The target is a lipocalin-like domain-containing protein from Ectothiorhodospira mobilis, or possibly one domain of it. The site lies mainly on its β-strands and neighbouring loops.

Target sequence: MPLLGCLSGCGPEAPLPHLGIWEVTRVVATEEGEEEADRKDALVGQRAVYTRHMAHFESMQCLRPQYTREPMPAGAGEPAVAGVEQAGSLQERIIISCRGKTLPPEQGGMLYLRDRDTLLMTWEGGILYLQRRSQGPSASY

The binder is a 114-residue nanobody, with this starting sequence: QVQLVESGGGLVQVGGSLRLSCVVSGSLSSNDFIGWYRQAPGKRREMVADIIGDDYTFYAGSVKGRFTISRDNAKKTSYLQMNNVKPEDTGVYYCRLWSEREYWGQGTQVTVSS

Computed backbone of the complex, before any changes:
């Protein structure tokens, strides 16, 4: 019996919406404390790269990462970003696995996509806000 | 098989300049990182500078503002321009290509004389 057209799931590999080059623009520490200026200064301007070949941010480097897209959790929500301004606007989360092992969320293993150009990342006791700078190298080919 | 050949190392005076080159035999894609790591005797190898695409660059804090990385895709070459060198810049500088796997050159010695 021939396949007479594919309805869904038969086209080219669906794009991963987080691929590209991103820059940290804001850091919100979850730890209560004194001054956050040094922590903000250290990470603001740093770049994350996500392609089909690699994922990279600071000490996290992964060849041939697996990216799993999930809608934001229903019900109880997502505790890691519950206090984020406009958390209800987060569309999906992206889980990064490397060599068959899911990376810890606090080490950049969990991303939250707000829109085409805005990404949040949990990182070492804080939430990083990232802005897209580029679609990245020609990784789609 | 991919091979990386570094050149341009040598003796340089404190405050001076030096330019390192790394030529890739094989493919060099805009999707690959190519960059420079260094190792002083008895120390771990550390990242100095890296580049992906045309101009998305990454630098260690200790070299930012003094070193500039670039790449020439037509010549399959990465360059590290080292300016205002300091004694702590002494070490063996390795070219690294991060593509489907890591590839390393054999290294070129940089010695900063005081």
């Amino acid at each position: 019996m021939p396949l007479l057209g594919c309805l869904s799931g038969c086209g080219p590999e669906a794009p991963l919406p987080h691929l590209g080059i991103w820059e940290v623009t804001r850091v919100v520490a979850t730890e209560e404390g004194e001054e956050e200026a040094d922590r903000k200064d250290a990470l603001v301007g740093q770049r994350a790269v996500y392609t089909r070949h690699m994922a990279h941010f600071e000490s996290m480097q992964c060849l041939r990462p697996q990216y799993t897209r999930e809608p934001m959790p229903a019900g109880a929500g997502e505790p890691a970003v519950a206090g984020v301004e406009q958390a209800g606007s987060l569309q999906e989360r992206i889980i990064i696995s490397c060599r068959g092992k899911t990376l810890p969320p606090e080490q950049g293993g969990m991303l939250y996509l707000r829109d085409r150009d805005t990404l949040l990342m949990t990182w070492e006791g804080g939430i990083l806000y990232l802005q897209r700078r580029s679609q990245g190298p020609s990784a789609s080919y | 098989q991919v091979q990386l050949v570094e050149s341009g190392g040598g003796l340089v005076q404190v405050g001076g300049s030096l330019r390192l080159s790394c030529v890739v035999s094989g493919s060099l894609s805009s999707n690959d990182f190519i960059g420079w790591y260094r190792q002083a005797p008895g120390k771990r190898r550390e990242m100095v500078a890296d580049i992906i695409g045309d101009d998305y660059t990454f630098y260690a804090g200790s070299v930012k503002g003094r070193f500039t990385i670039s790449r020439d895709n037509a010549k399959k070459t990465s360059y590290l321009q080292m300016n205002n060198v300091k004694p702590e810049d002494t070490g063996v500088y390795y070219c690294r290509l991060w593509s489907e796997r890591e590839y390393w050159g054999q290294g070129t010695q940089v010695t900063v004389s005081s």

Numbering runs sequentially along each chain, without an antibody scheme. The site includes the target's strand residues I21, R47, V49, M54, H56, Q61 and L63, and loop residues T51, H53, R64 and P137.

All structures and effects here are model predictions, untested by experiment. Each mutant is built on the current lead, initially the starting nanobody, and its mutations are kept only if it is predicted to bind better.

## Mutant 1: D32A

Given D32A, the model expects diminished binding. D32, in CDR1, has no stable contact with the target, yet the alanine mutant cannot be placed reliably. Contacts do not explain this; the aspartate may help shape its loop.

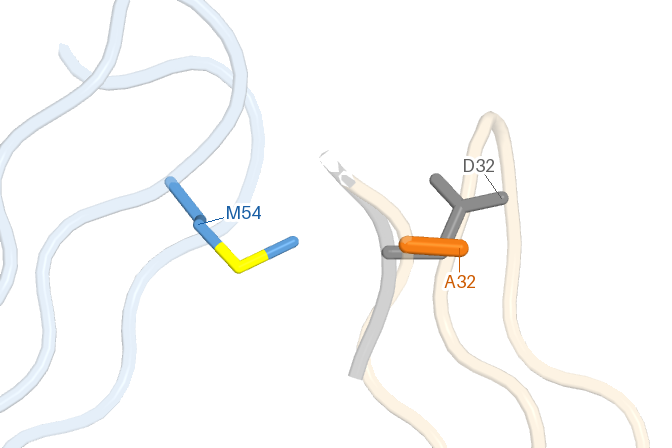
D32A is overlaid on the earlier pose near target M54, with the old side chain gray, the new one orange and target residues blue. Here and below, any dashes link polar atoms that lie close in one sampled model; the text counts only contacts that most of the models share.

## Mutant 2: N31D+E100V

Predicted binding by N31D+E100V trails that of the current lead. N31 in CDR1 rests against target P137 and hydrogen-bonds to the S138 backbone, while E100 in CDR3 grazes target L63 and R64. The mutant adds one negative charge and removes another, and its pose is uncertain. Either mutation could be responsible.

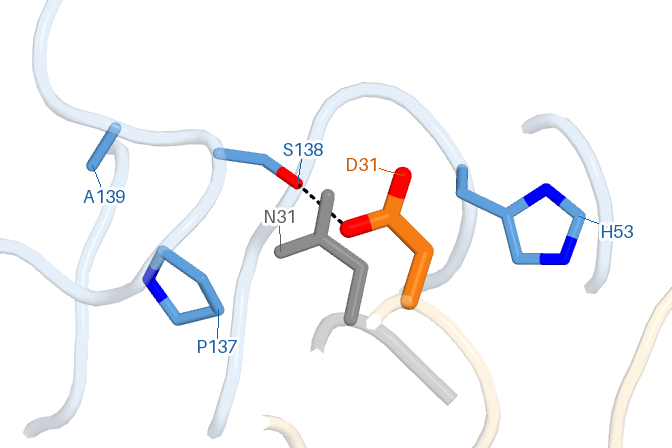
N31D is shown with target H53, P137, S138 and A139.

## Mutant 3: S99N

If you make S99N, predicted binding goes down. S99 in CDR3 only brushes target M54 and L63. Asparagine yields no dependable pose, perhaps because a larger polar group fits poorly beside these nonpolar side chains.

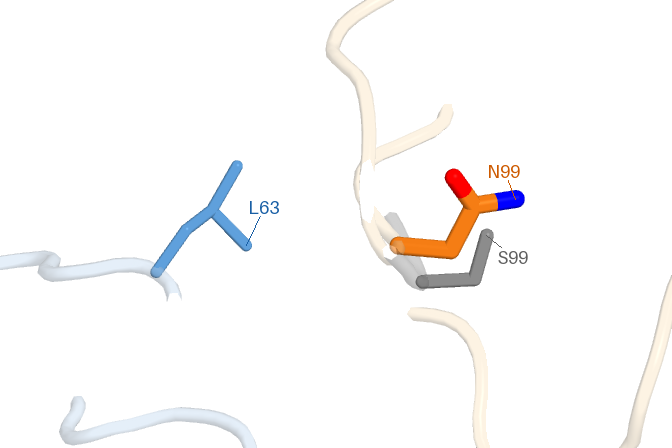
S99N is shown with target L63.

## Mutant 4: F33Q+S99H

Swapped into the current lead, F33Q+S99H impairs modelled binding. F33 in CDR1 lies against target V49 and M54, a hydrophobic surface that glutamine would cover poorly. Histidine also adds bulk at binder position 99. No convincing pose emerges, and the two effects cannot be separated.

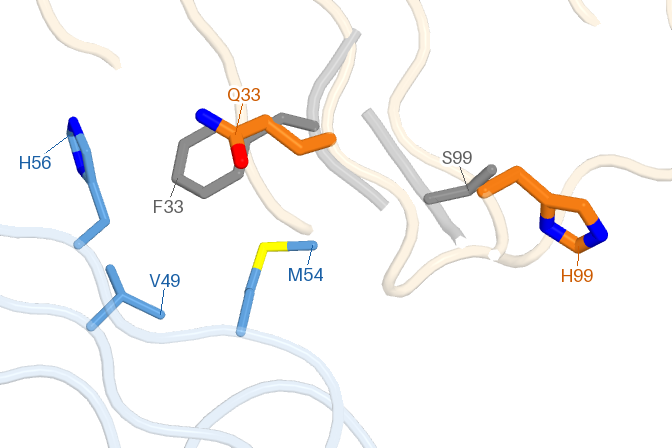
F33Q+S99H is overlaid on the earlier pose with target V49, M54 and H56.

## Mutant 5: Y56D

Binding after Y56D is predicted to be weaker. Y56 in CDR2 contacts target I21 and S134, hydrogen-bonding to the serine. Aspartate leaves the pose unresolved, plausibly because it brings a charge to the nonpolar I21.

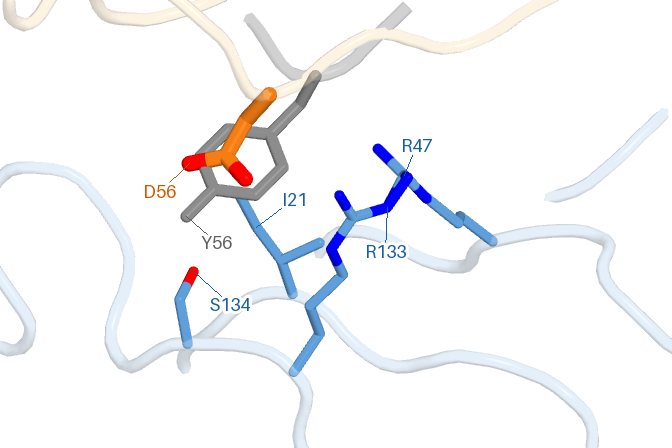
Y56D is shown with target I21, R47, R133 and S134.

## Mutant 6: I52N+Y56H

Given I52N+Y56H, the model expects reduced binding and settles on no clear pose. In the current lead, these CDR2 residues lean on target P137 and I21, respectively. Both replacements are more polar, which may weaken nonpolar packing, though neither is tested alone.

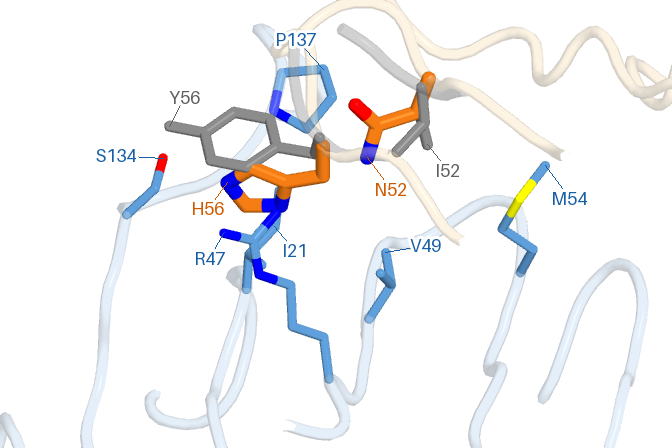
I52N+Y56H is overlaid on the earlier pose with target I21, R47, V49, M54, S134 and P137.

## Mutant 7: R96Q

The R96Q mutant falls behind the current lead in predicted binding. R96 in CDR3 hydrogen-bonds to target Q61. Glutamine can also form hydrogen bonds, but it is shorter and uncharged, which may be why the mutant has no reliable placement.

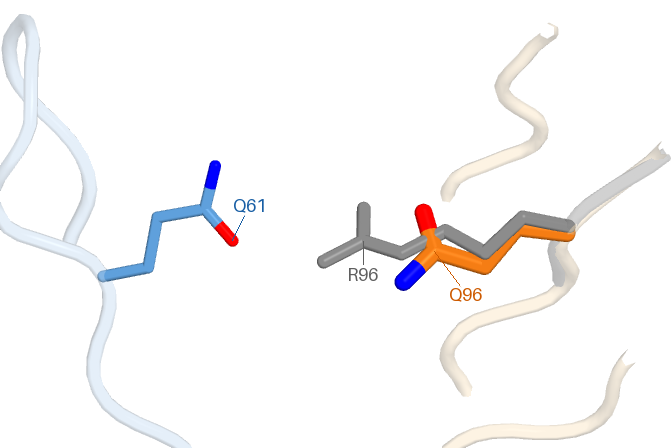
R96Q is overlaid on the earlier pose with target Q61.

## Mutant 8: I52V+R101G

If you make I52V+R101G, computed binding drops. The first mutation shortens the side chain against target P137, and the second removes a CDR3 side chain that skims target L63. The pose becomes uncertain; lost packing or a looser loop could be the cause.

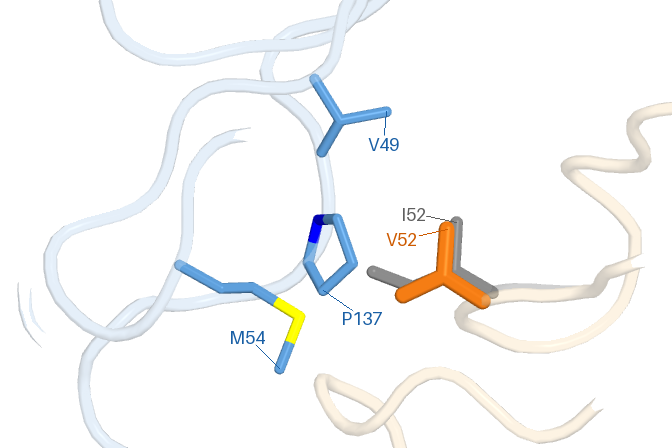
I52V is shown with target V49, M54 and P137.

## Mutant 9: S99G+R101S

Swapped in, S99G+R101S boosts predicted binding, and this mutant becomes the current lead. G99 keeps the serine's light contacts with target M54 and L63 and adds H53. S101 still brushes target L63 and now also R64. Binder E100 settles against target H53, while binder W98 loses target C62.

Smaller side chains may let CDR3 sit more comfortably. That fits the setbacks with larger residues at position 99, although the credit belongs to the pair.

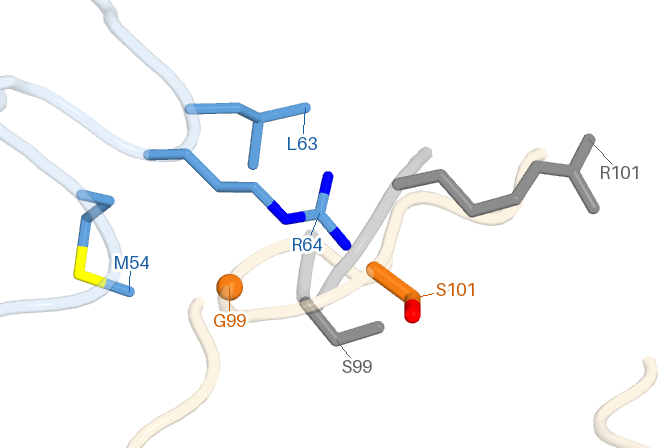
S99G+R101S is shown with target M54, L63 and R64.

## Mutant 10: I52Y

Modelled binding after I52Y is about the same, so the lead keeps isoleucine. Isoleucine sits against target P137, whereas tyrosine makes only glancing contact with T51 and P137. The ring appears to be tolerated without packing closely here.

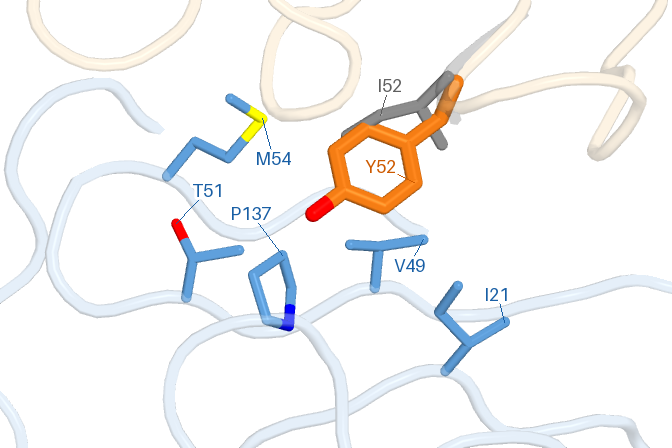
I52Y is shown with target I21, V49, T51, M54 and P137.

## Mutant 11: Y56R

Given Y56R, the model expects greatly diminished binding. In the current lead, Y56 lies against target I21 and R47. Arginine would put a positive charge beside both a nonpolar residue and another positive charge, a plausible reason why no trustworthy pose is found.

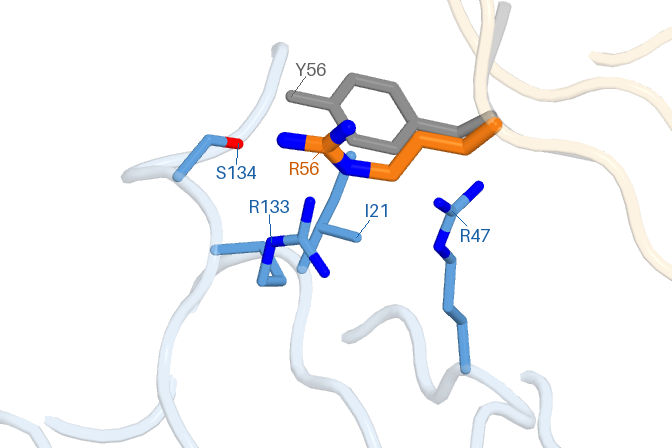
Y56R is overlaid on the earlier pose with target I21, R47, R133 and S134.

## Mutant 12: Y56M

Predicted binding by Y56M falls short of the current lead's, and its pose is unclear. Methionine is nonpolar, so hydrophobicity alone seems insufficient beside target I21 and R47. Its flexible chain may hold the tyrosine's contacts poorly.

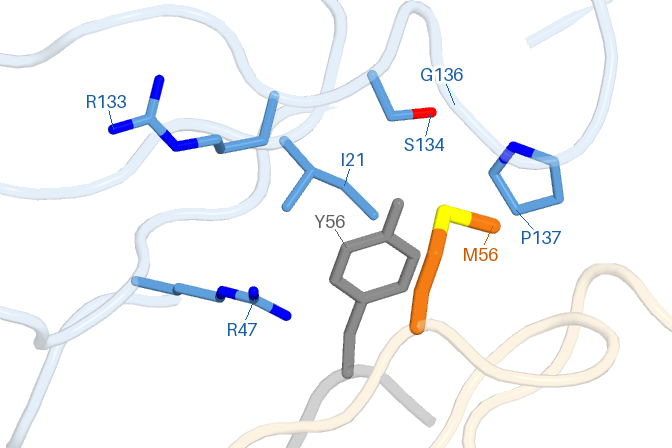
Y56M is shown with target I21, R47, R133, S134, G136 and P137.

## Mutant 13: F33I

If you make F33I, predicted binding falls sharply. F33 now spans target V49, M54 and H56, and the isoleucine mutant cannot be placed with confidence. Isoleucine is hydrophobic too, so the ring's breadth and flatness probably matter, consistent with the earlier mutant carrying F33Q.

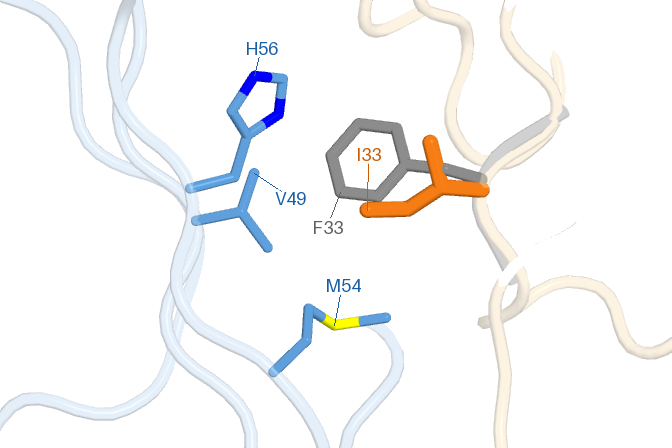
F33I is overlaid on the earlier pose with target V49, M54 and H56.

## Mutant 14: Y56V

Swapped into the current lead, Y56V improves modelled binding and is carried forward. Valine contacts target I21 and R47 just as tyrosine does, so new partners do not explain the gain. A compact, uncharged side chain may fit more easily than a ring, with less flexibility to lose than methionine.

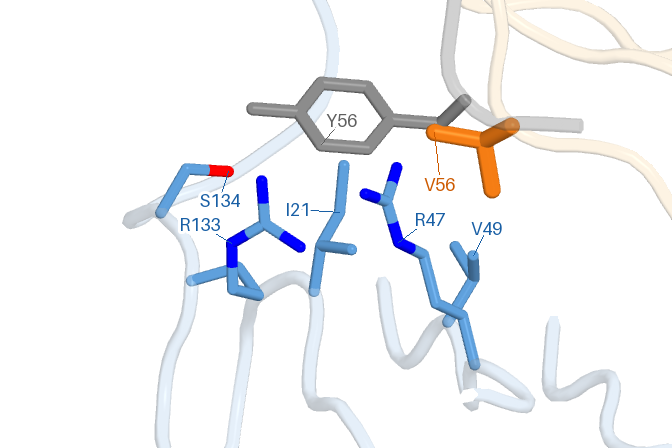
Y56V is shown with target I21, R47, V49, R133 and S134.

## Mutant 15: N31D+I52Y

Binding after N31D+I52Y is predicted to be stronger, and both mutations join the lead. Binder position 31 trades a hydrogen bond to the target's S138 backbone for packing against P137. Where I52 meets target V49 and P137, Y52 covers I21, V49 and T51. Binder D50 gains a hydrogen bond to target Q61, while binder F58 loses target R47.

Context seems to matter: I52Y alone was neutral, and N31D was part of an unfavorable pair. Valine at binder position 56 may now leave room for the ring, but neither mutation is isolated in this background.

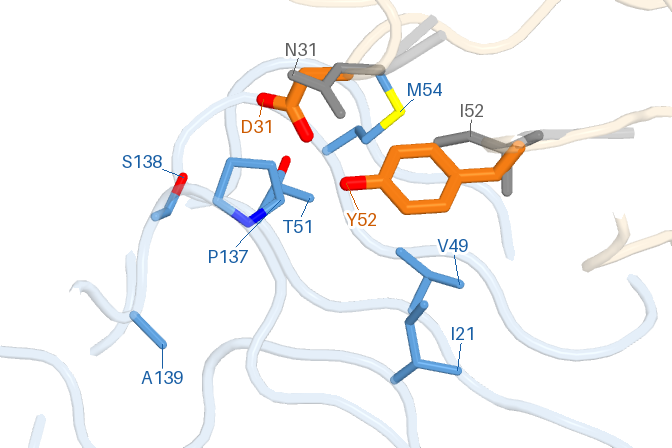
N31D+I52Y is shown with target I21, V49, T51, M54, P137, S138 and A139.

## Mutant 16: V56Y+W98D

Given V56Y+W98D, the model expects much weaker binding. W98 in CDR3 covers target M54, H56, Q61 and L63; aspartate instead forms a salt bridge with target R99, and the pose shifts. Binder position 56 moves from target I21 and R47 to V49, M54 and P137.

Binder F33 trades target V49 for L63, and Y52 trades I21 and V49 for M54 and L63. The salt bridge apparently cannot offset the disturbed packing, to which either mutation may contribute.

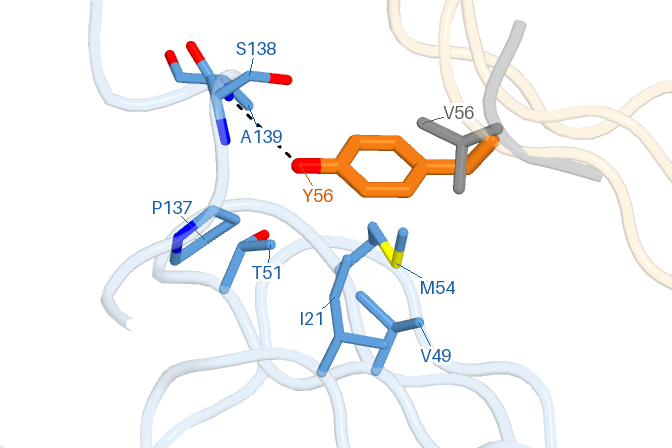
V56Y is shown with the old binder overlaid on the new pose, beside target I21, V49, T51, M54, P137, S138 and A139.

## Mutant 17: W98I

Predicted binding by W98I surpasses that of the current lead, which it replaces. Isoleucine keeps the tryptophan's contacts with target M54 and L63 but gives up H56 and Q61. Binder F33 gains target T51, V56 gains V49, and framework K64 forms a salt bridge with target E58; binder E102 loses target L63. A smaller hydrophobic residue may preserve the useful packing while letting the rest of the nanobody settle.

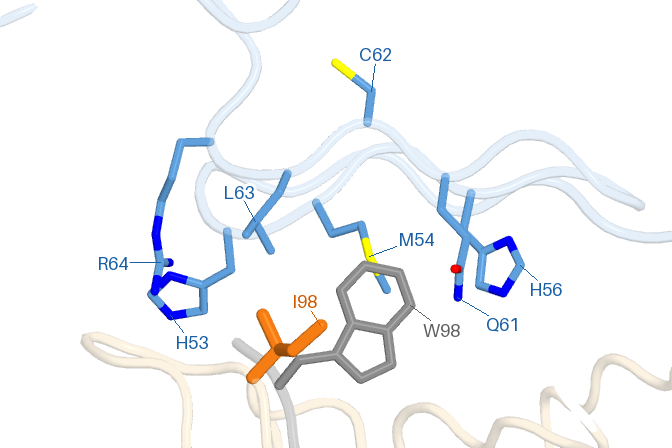
W98I is shown with target H53, M54, H56, Q61, C62, L63 and R64.

## What this target wants

The best design carries N31D+I52Y+Y56V+W98I+S99G+R101S. It has a confidently modelled interface and is predicted to bind far better than the start.

Final sequence: QVQLVESGGGLVQVGGSLRLSCVVSGSLSSDDFIGWYRQAPGKRREMVADIYGDDVTFYAGSVKGRFTISRDNAKKTSYLQMNNVKPEDTGVYYCRLIGESEYWGQGTQVTVSS

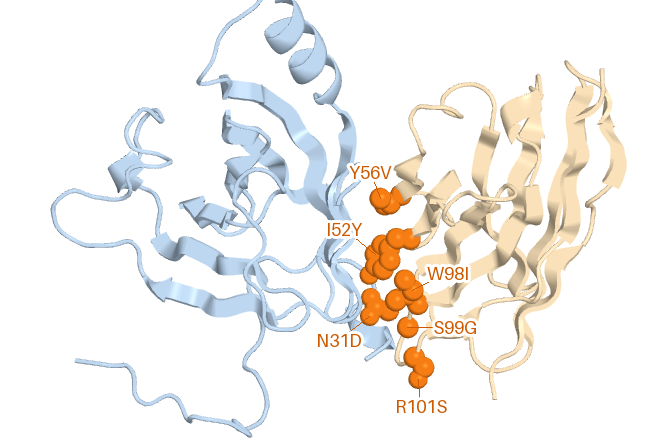
The final complex is shown with the target pale blue, the binder pale orange and the side chains that differ from the start as orange spheres.

The predictions favor a well-fitted hydrophobic centre. Binder F33 supplies an aromatic ring over target V49, T51, M54 and H56. Y52 covers target I21, V49, T51 and P137, and F58 meets V49, H56 and F57. Compact branched residues suit binder position 56, against target I21, R47 and V49, and position 98, against M54 and L63.

Polar contacts surround this centre. Binder D50 hydrogen-bonds to target H56 and Q61, Y37 to Q61, and S30 to S140, while K64 pairs with target E58 and D31 rests on P137. In CDR3, glycine is favored at 99, together with serine at 101; G99 makes backbone hydrogen bonds with target H53 and R64, and E100 with R64.

The predictions argue against charged or long flexible side chains at binder position 56, extra bulk at 99, and losing F33, D32 or R96. Aspartate at 98 is also suspect, though seen only in a pair.